# Substitutions in an antibody against CdiI

The target is CdiI, a ribonuclease toxin immunity protein from Ralstonia solanacearum. Its site spans helix, strand and loop residues, mixing hydrophobic surface with charged side chains.

Target sequence: MKGALKMDLFDAGGFRNDLDRIVKSFFNSIYDQGRFVWALKLLVKKQGCVINEDYCLFPDVEGAADPSFHFEGVMFGGPDGEVIVSEDQYDEYLNLACERYIGLCPNDFRDVGEILKGKLV

Starting antibody Fv: VH: QVQLVQSGAEVKKPGSSVKVSCKASGGTFSRNAINWVRQAPGQGLEWMGGIVIVIGKINYAQKFQGRVTITADKSTSTAYMELSSLRSEDTAVYYCARLPLEDYDPDEDREVWGQGTTVTVSS VL: QSVLTQPPSASGTPGQRVTISCSGSSSNIESGFVNWYQQLPGTAPKLLIYDDDERPSGVPDRFSGSKSGTSASLAISGLQSEDEADYYCAADRNGDFSWVFGGGIKLTVL

Binder residues carry H: (heavy chain) or L: (light chain), target residues have no prefix, and numbering is sequential along each chain. Every structure and binding outcome here is computed, not measured. Each trial modifies the reference, the best design so far.

## Trial 1: L:D92N

Problem: L:D92, in CDR-L3, only grazes Q47. Would the L:D92N variant outcompete the starting design?

Solution: Yes, it is predicted to, and it becomes the reference. The asparagine still grazes Q47, while H:V54 loses N52 and H:D103 loses W38. These contacts do not explain the gain.

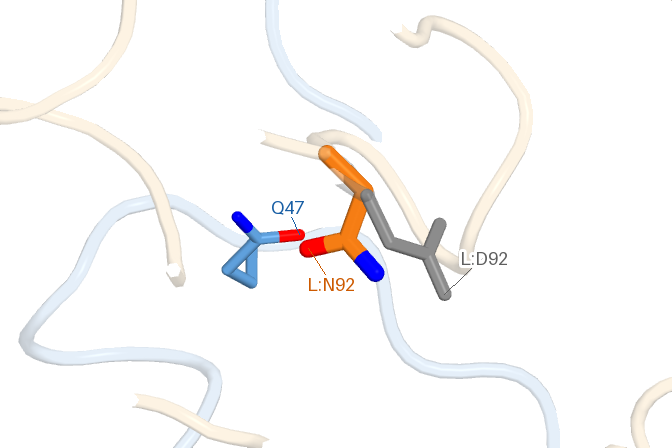
L:D92N beside Q47, with the old side chain gray, the new one orange and the target blue. Each close-up shows one of several predicted models, with close polar atoms joined by dashes; the discussion ignores those that don't recur across predictions.

## Trial 2: H:K57P, L:E30D, L:G95L

Problem: H:K57 (CDR-H2) lies against Y55 and L57 and forms a salt bridge with E82. L:E30 (CDR-L1) has no stable contact, and L:G95 (CDR-L3) brushes Q47 and G48. Are H:K57P, L:E30D and L:G95L together enhancing, neutral or detrimental?

Solution: Strongly detrimental to predicted affinity. The binder cannot be placed reliably, so contacts offer no explanation. Proline cannot form the salt bridge and may distort the loop, but its effect is not isolated.

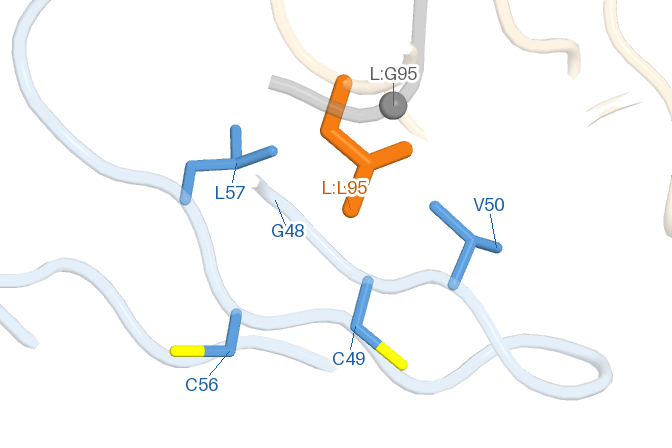
L:G95L with G48, C49, V50, C56 and L57.

## Trial 3: H:K57Y, L:F33Y

Problem: H:K57 meets Y55, L57 and E82, while L:F33 (CDR-L1) rests against L42, K45 and Q47. Would H:K57Y with L:F33Y change binding?

Solution: Yes, modelled binding is weaker. H:Y57 trades the lysine's partners for F69. L:Y33 keeps K45 and hydrogen-bonds to the K41 backbone, but leaves L42 and Q47. Backbone hydrogen bonds from H:Y60 to A65 and L:N94 to Q47 also disappear. Either substitution could be responsible.

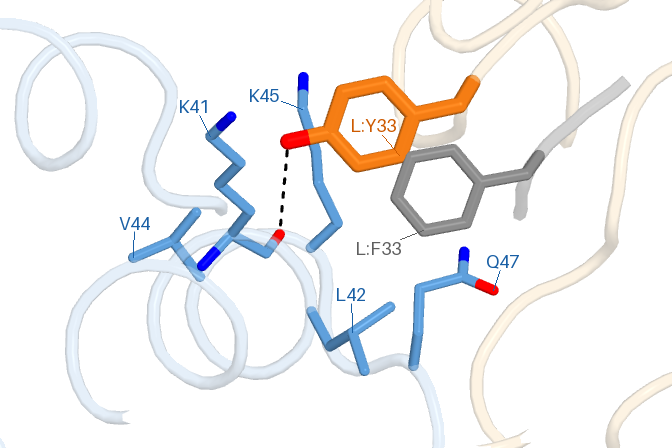
L:F33Y with K41, L42, K45 and Q47.

## Trial 4: H:V52I, L:N94F

Problem: H:V52 (CDR-H2) skims V50. L:N94 (CDR-L3) hydrogen-bonds to the G48 and F58 backbones and, through its own backbone, to Q47. Would a variant with H:V52I and L:N94F outcompete the reference?

Solution: Plausibly not; they are predicted to be evenly matched. H:I52 settles against V50. L:F94 keeps the Q47 bond and lies along F58, P59 and D60. Added packing may offset the lost hydrogen bonds. Neither substitution is kept.

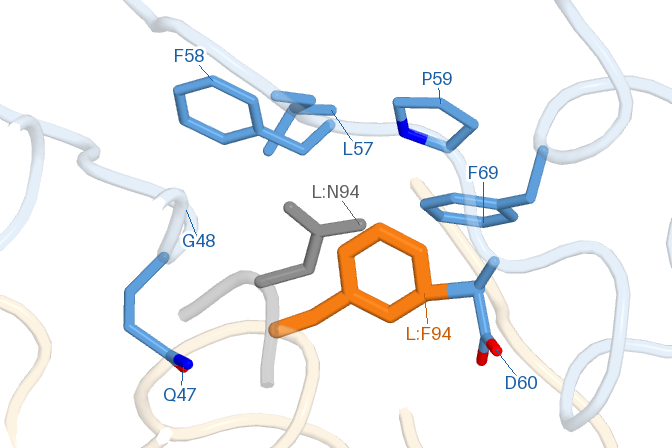
L:N94F with Q47, G48, F58, P59 and D60.

## Trial 5: L:E30G, L:F33Y, L:N94G

Problem: L:E30 lacks a steady partner, L:F33 covers L42, K45 and Q47, and L:N94 bonds to Q47, G48 and F58. How would you classify the combined effect of L:E30G, L:F33Y and L:N94G?

Solution: Detrimental to computed affinity. L:Y33 keeps the old contacts and adds K41, and L:G30 brushes L120. L:G94 makes only glancing contacts, so lost hydrogen bonds without replacement packing are one plausible cause.

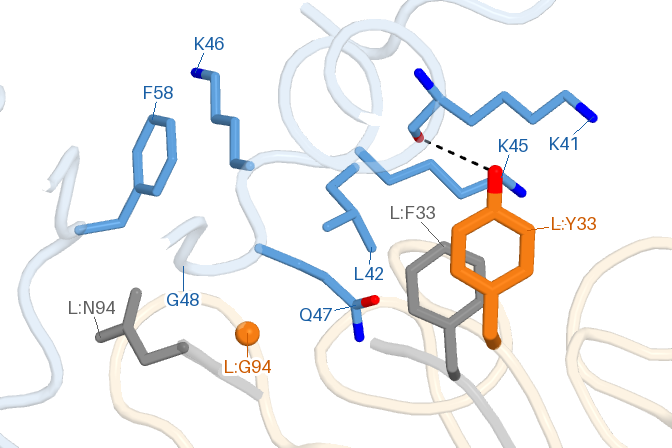
L:F33Y and L:N94G with K41, L42, K45, Q47, G48 and F58.

## Trial 6: H:T28S, L:D96T, L:S98I

Problem: In the reference, H:T28 (CDR-H1) and L:D96 (CDR-L3) make no lasting contact, while L:S98 hydrogen-bonds to D60. Would H:T28S, L:D96T and L:S98I leave binding any different?

Solution: Yes, it is predicted to be stronger, and all three carry forward. L:T96 meets D60 and F69, L:I98 meets A64, and H:S28 remains unengaged. Elsewhere, H:E102 gains a salt bridge with R35. New packing and less negative charge near D60 may both help.

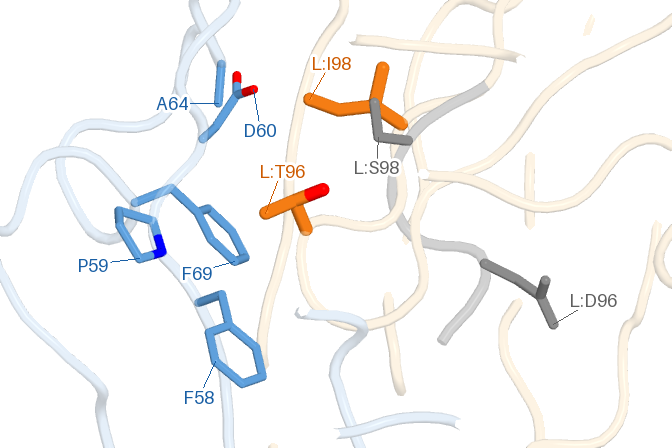
L:D96T and L:S98I with D60, A64 and F69, the old binder overlaid on the new pose.

## Trial 7: H:K57Y, L:F33Y

Problem: In the new reference, H:K57 still meets Y55, L57 and E82, and L:F33 meets L42, K45 and Q47. Would a variant with H:K57Y and L:F33Y outcompete it?

Solution: No, it is predicted to lose by a wide margin. H:Y57 contacts L57 and F69, L:Y33 retains only K45, and H:I55 loses V50. The missing salt bridge and reduced packing probably contribute.

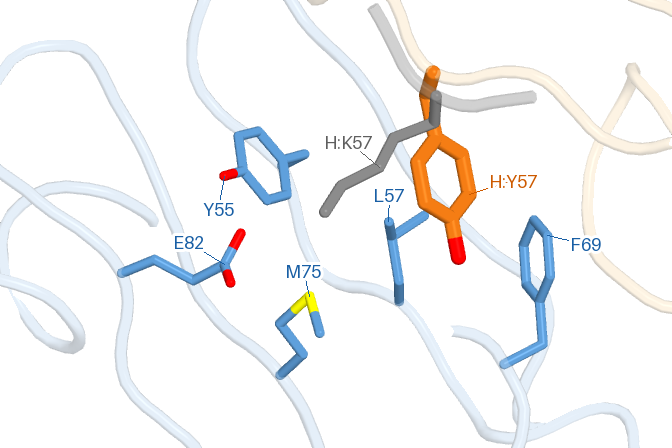
H:K57Y with Y55, L57, F69, M75 and E82.

## Trial 8: H:N59I, L:S27Y

Problem: H:N59 (CDR-H2) touches A64 and F69 and hydrogen-bonds to the A65 and D66 backbones. L:S27 (CDR-L1) hydrogen-bonds to E62. Is H:N59I with L:S27Y enhancing, neutral or detrimental?

Solution: Enhancing, by prediction, and this becomes the reference. H:I59 keeps A64 and F69. L:Y27 lies against D60 and E62, hydrogen-bonding to D60 and the G63 backbone. Tyrosine's reach and hydroxyl may suit this acidic loop, though the substitutions are not separated.

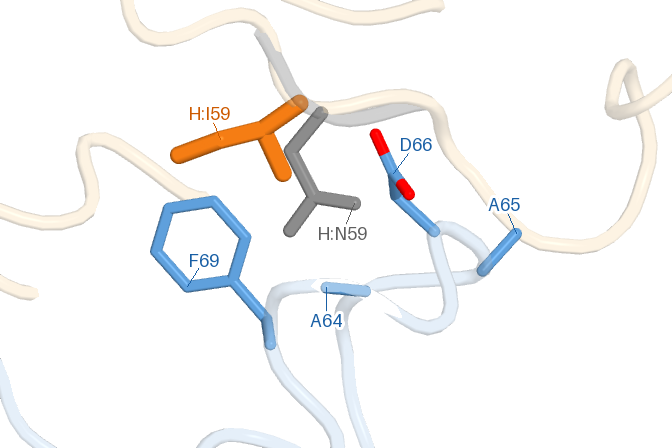
H:N59I with A64, A65, D66 and F69.

## Trial 9: L:G95I

Problem: L:G95 now lightly touches G48, C49, V50 and L57. Would L:G95I alter binding?

Solution: No, modelled binding is essentially unchanged, and the reference stays. L:I95 merely grazes G48, while H:I59 loses A64 and H:Y60 loses its A65 bond. Bulk seems tolerated here without adding useful contact.

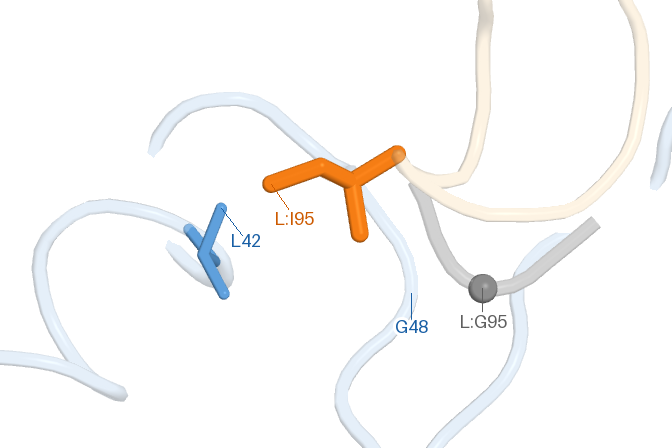
L:G95I with L42 and G48, the old binder overlaid on the new pose.

## Trial 10: H:K57Y, H:I59N, L:F33Y

Problem: H:K57 contacts Y55, L57, F69 and E82; H:I59 contacts A64 and F69; L:F33 contacts L42, K45 and Q47. Would a variant with H:K57Y, H:I59N and L:F33Y outcompete the reference?

Solution: No, it is expected to lose. L:Y33 preserves the old contacts, but H:N59 loses F69. H:Y57 leaves Y55 and replaces the E82 salt bridge with a hydrogen bond, plausibly a poor exchange for charge pairing.

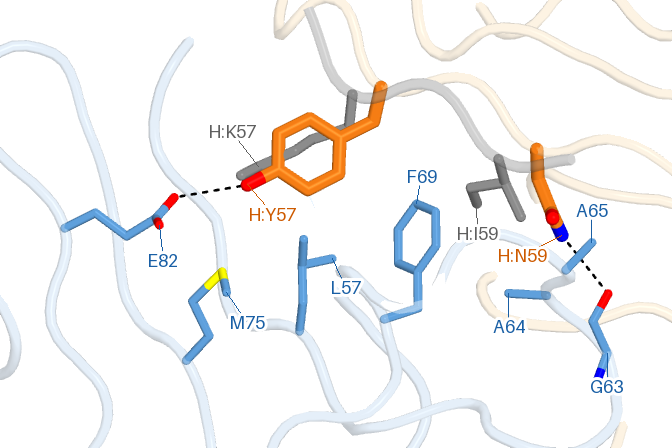
H:K57Y and H:I59N with L57, A64, F69 and E82.

## Trial 11: L:G32F

Problem: The backbone of L:G32 (CDR-L1) hydrogen-bonds to K45. Is L:G32F enhancing, neutral or detrimental?

Solution: Detrimental to predicted affinity. L:F32 loses that bond and only skims K45 and Q47. L:Y27 also loses D60, and H:V54 loses E53. The ring may force a shift in a loop that suits glycine's small size and flexibility.

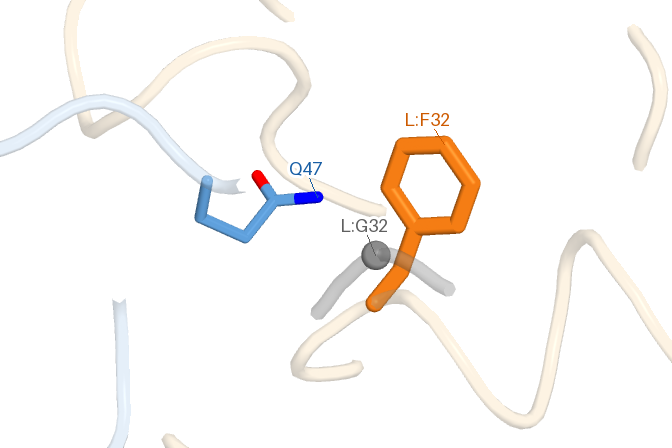
L:G32F beside Q47.

## Trial 12: H:K57Y, H:I59N, L:E30G

Problem: H:K57 engages Y55, L57, F69 and E82, H:I59 meets A64 and F69, and L:E30 now grazes K45. Would H:K57Y, H:I59N and L:E30G change binding?

Solution: Yes, computed binding is far weaker. H:Y57 keeps only L57 and F69, H:N59 just brushes A64 and A65, and L:G30 has no stable partner. H:V54, L:Y27 and L:I98 lose contacts too, suggesting disruption beyond the missing salt bridge.

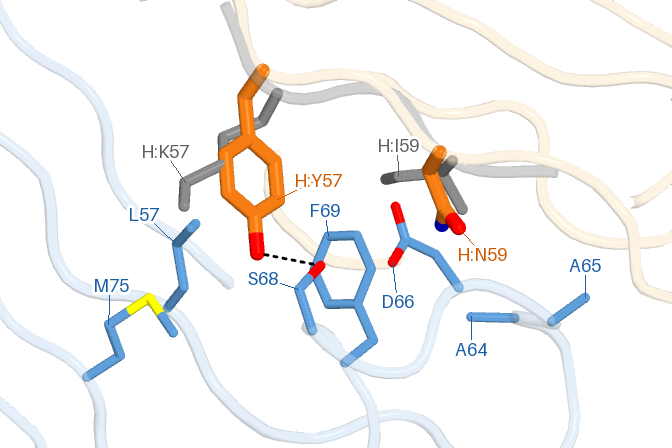
H:K57Y and H:I59N with L57, A64, A65 and F69.

## Trial 13: H:D103E, L:F33T

Problem: H:D103 (CDR-H3) forms a salt bridge with R35 and leans on W38. L:F33 covers L42, K45 and Q47. Would a variant with H:D103E and L:F33T outcompete the reference?

Solution: Plausibly not; the prediction puts them level, so the reference stays. Glutamate preserves the charge and both partners. L:T33 scarcely reaches K45, suggesting the aromatic ring is dispensable, unless H:E103 compensates.

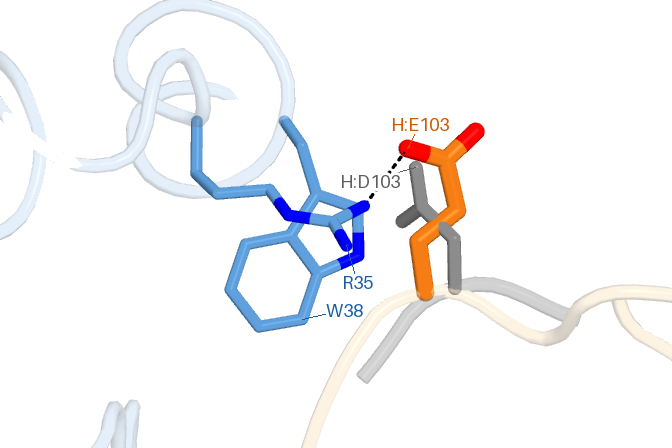
H:D103E with R35 and W38.

## Trial 14: H:I59N, L:F33Y

Problem: H:I59 rests against A64 and F69, and L:F33 against L42, K45 and Q47. Would H:I59N with L:F33Y leave binding any different?

Solution: No, predicted binding is about the same, and neither is kept. H:N59 retains F69, and L:Y33 keeps the old partners. Trial 10 differs only by H:K57Y, which implicates that substitution in its loss. This result also hints that L:S27Y matters more than H:N59I in trial 8.

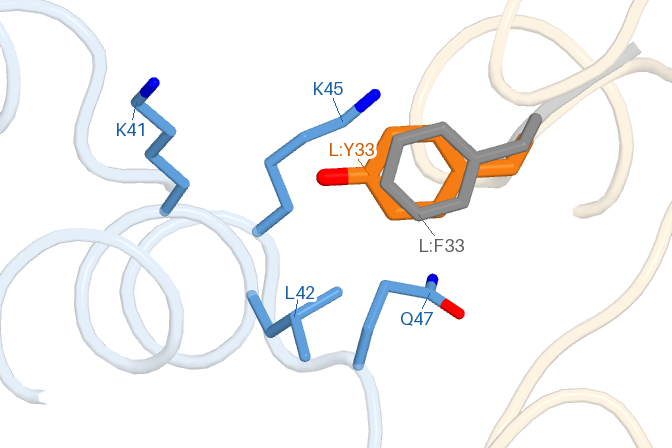
L:F33Y with K41, L42, K45 and Q47.

## The final design

The best design comes from trial 8 and carries H:T28S, H:N59I, L:S27Y, L:D92N, L:D96T and L:S98I. It is predicted to bind far better than the start, with a confidently modelled interface.

Final sequence: VH: QVQLVQSGAEVKKPGSSVKVSCKASGGSFSRNAINWVRQAPGQGLEWMGGIVIVIGKIIYAQKFQGRVTITADKSTSTAYMELSSLRSEDTAVYYCARLPLEDYDPDEDREVWGQGTTVTVSS VL: QSVLTQPPSASGTPGQRVTISCSGSSYNIESGFVNWYQQLPGTAPKLLIYDDDERPSGVPDRFSGSKSGTSASLAISGLQSEDEADYYCAANRNGTFIWVFGGGIKLTVL

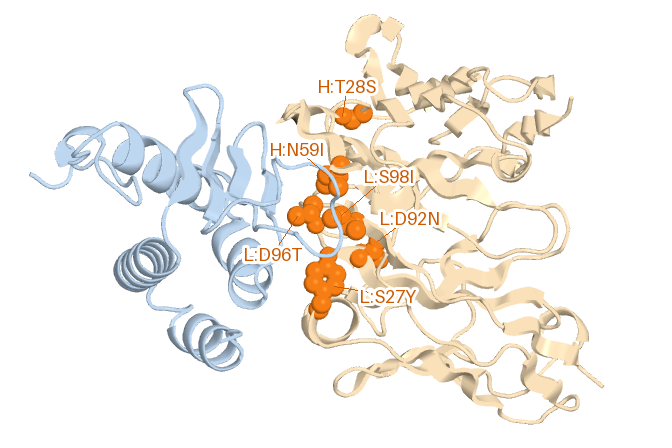
The final complex, with the target pale blue, the binder pale orange and side chains that differ from the start as orange spheres.

## What this target wants

On the heavy chain, the predictions favor lysine at H:57, whose hydrocarbon stem can lie against Y55, L57 and F69 while its charge pairs with E82. Hydrophobic H:I55 and H:L101 cover V50, though neither is varied. Acidic H:E102 and H:D103 meet R35 and W38, and either acid appears acceptable at H:103.

On the light chain, they favor tyrosine at L:27 and uncharged L:T96 and L:I98 along the loop from D60 to F69, although these arrive in combined substitutions. L:R93 supplies a positive partner for D60. Asparagine is preferred to aspartate at L:92, for unclear reasons. L:G32 and L:N94 hold K45, Q47 and G48 through backbone hydrogen bonds, while H:59, L:33 and L:95 appear more permissive.

The predictions argue against tyrosine at H:57 and phenylalanine at L:32. Proline at H:57 and glycine at L:94 are also suspect, though neither is tested alone.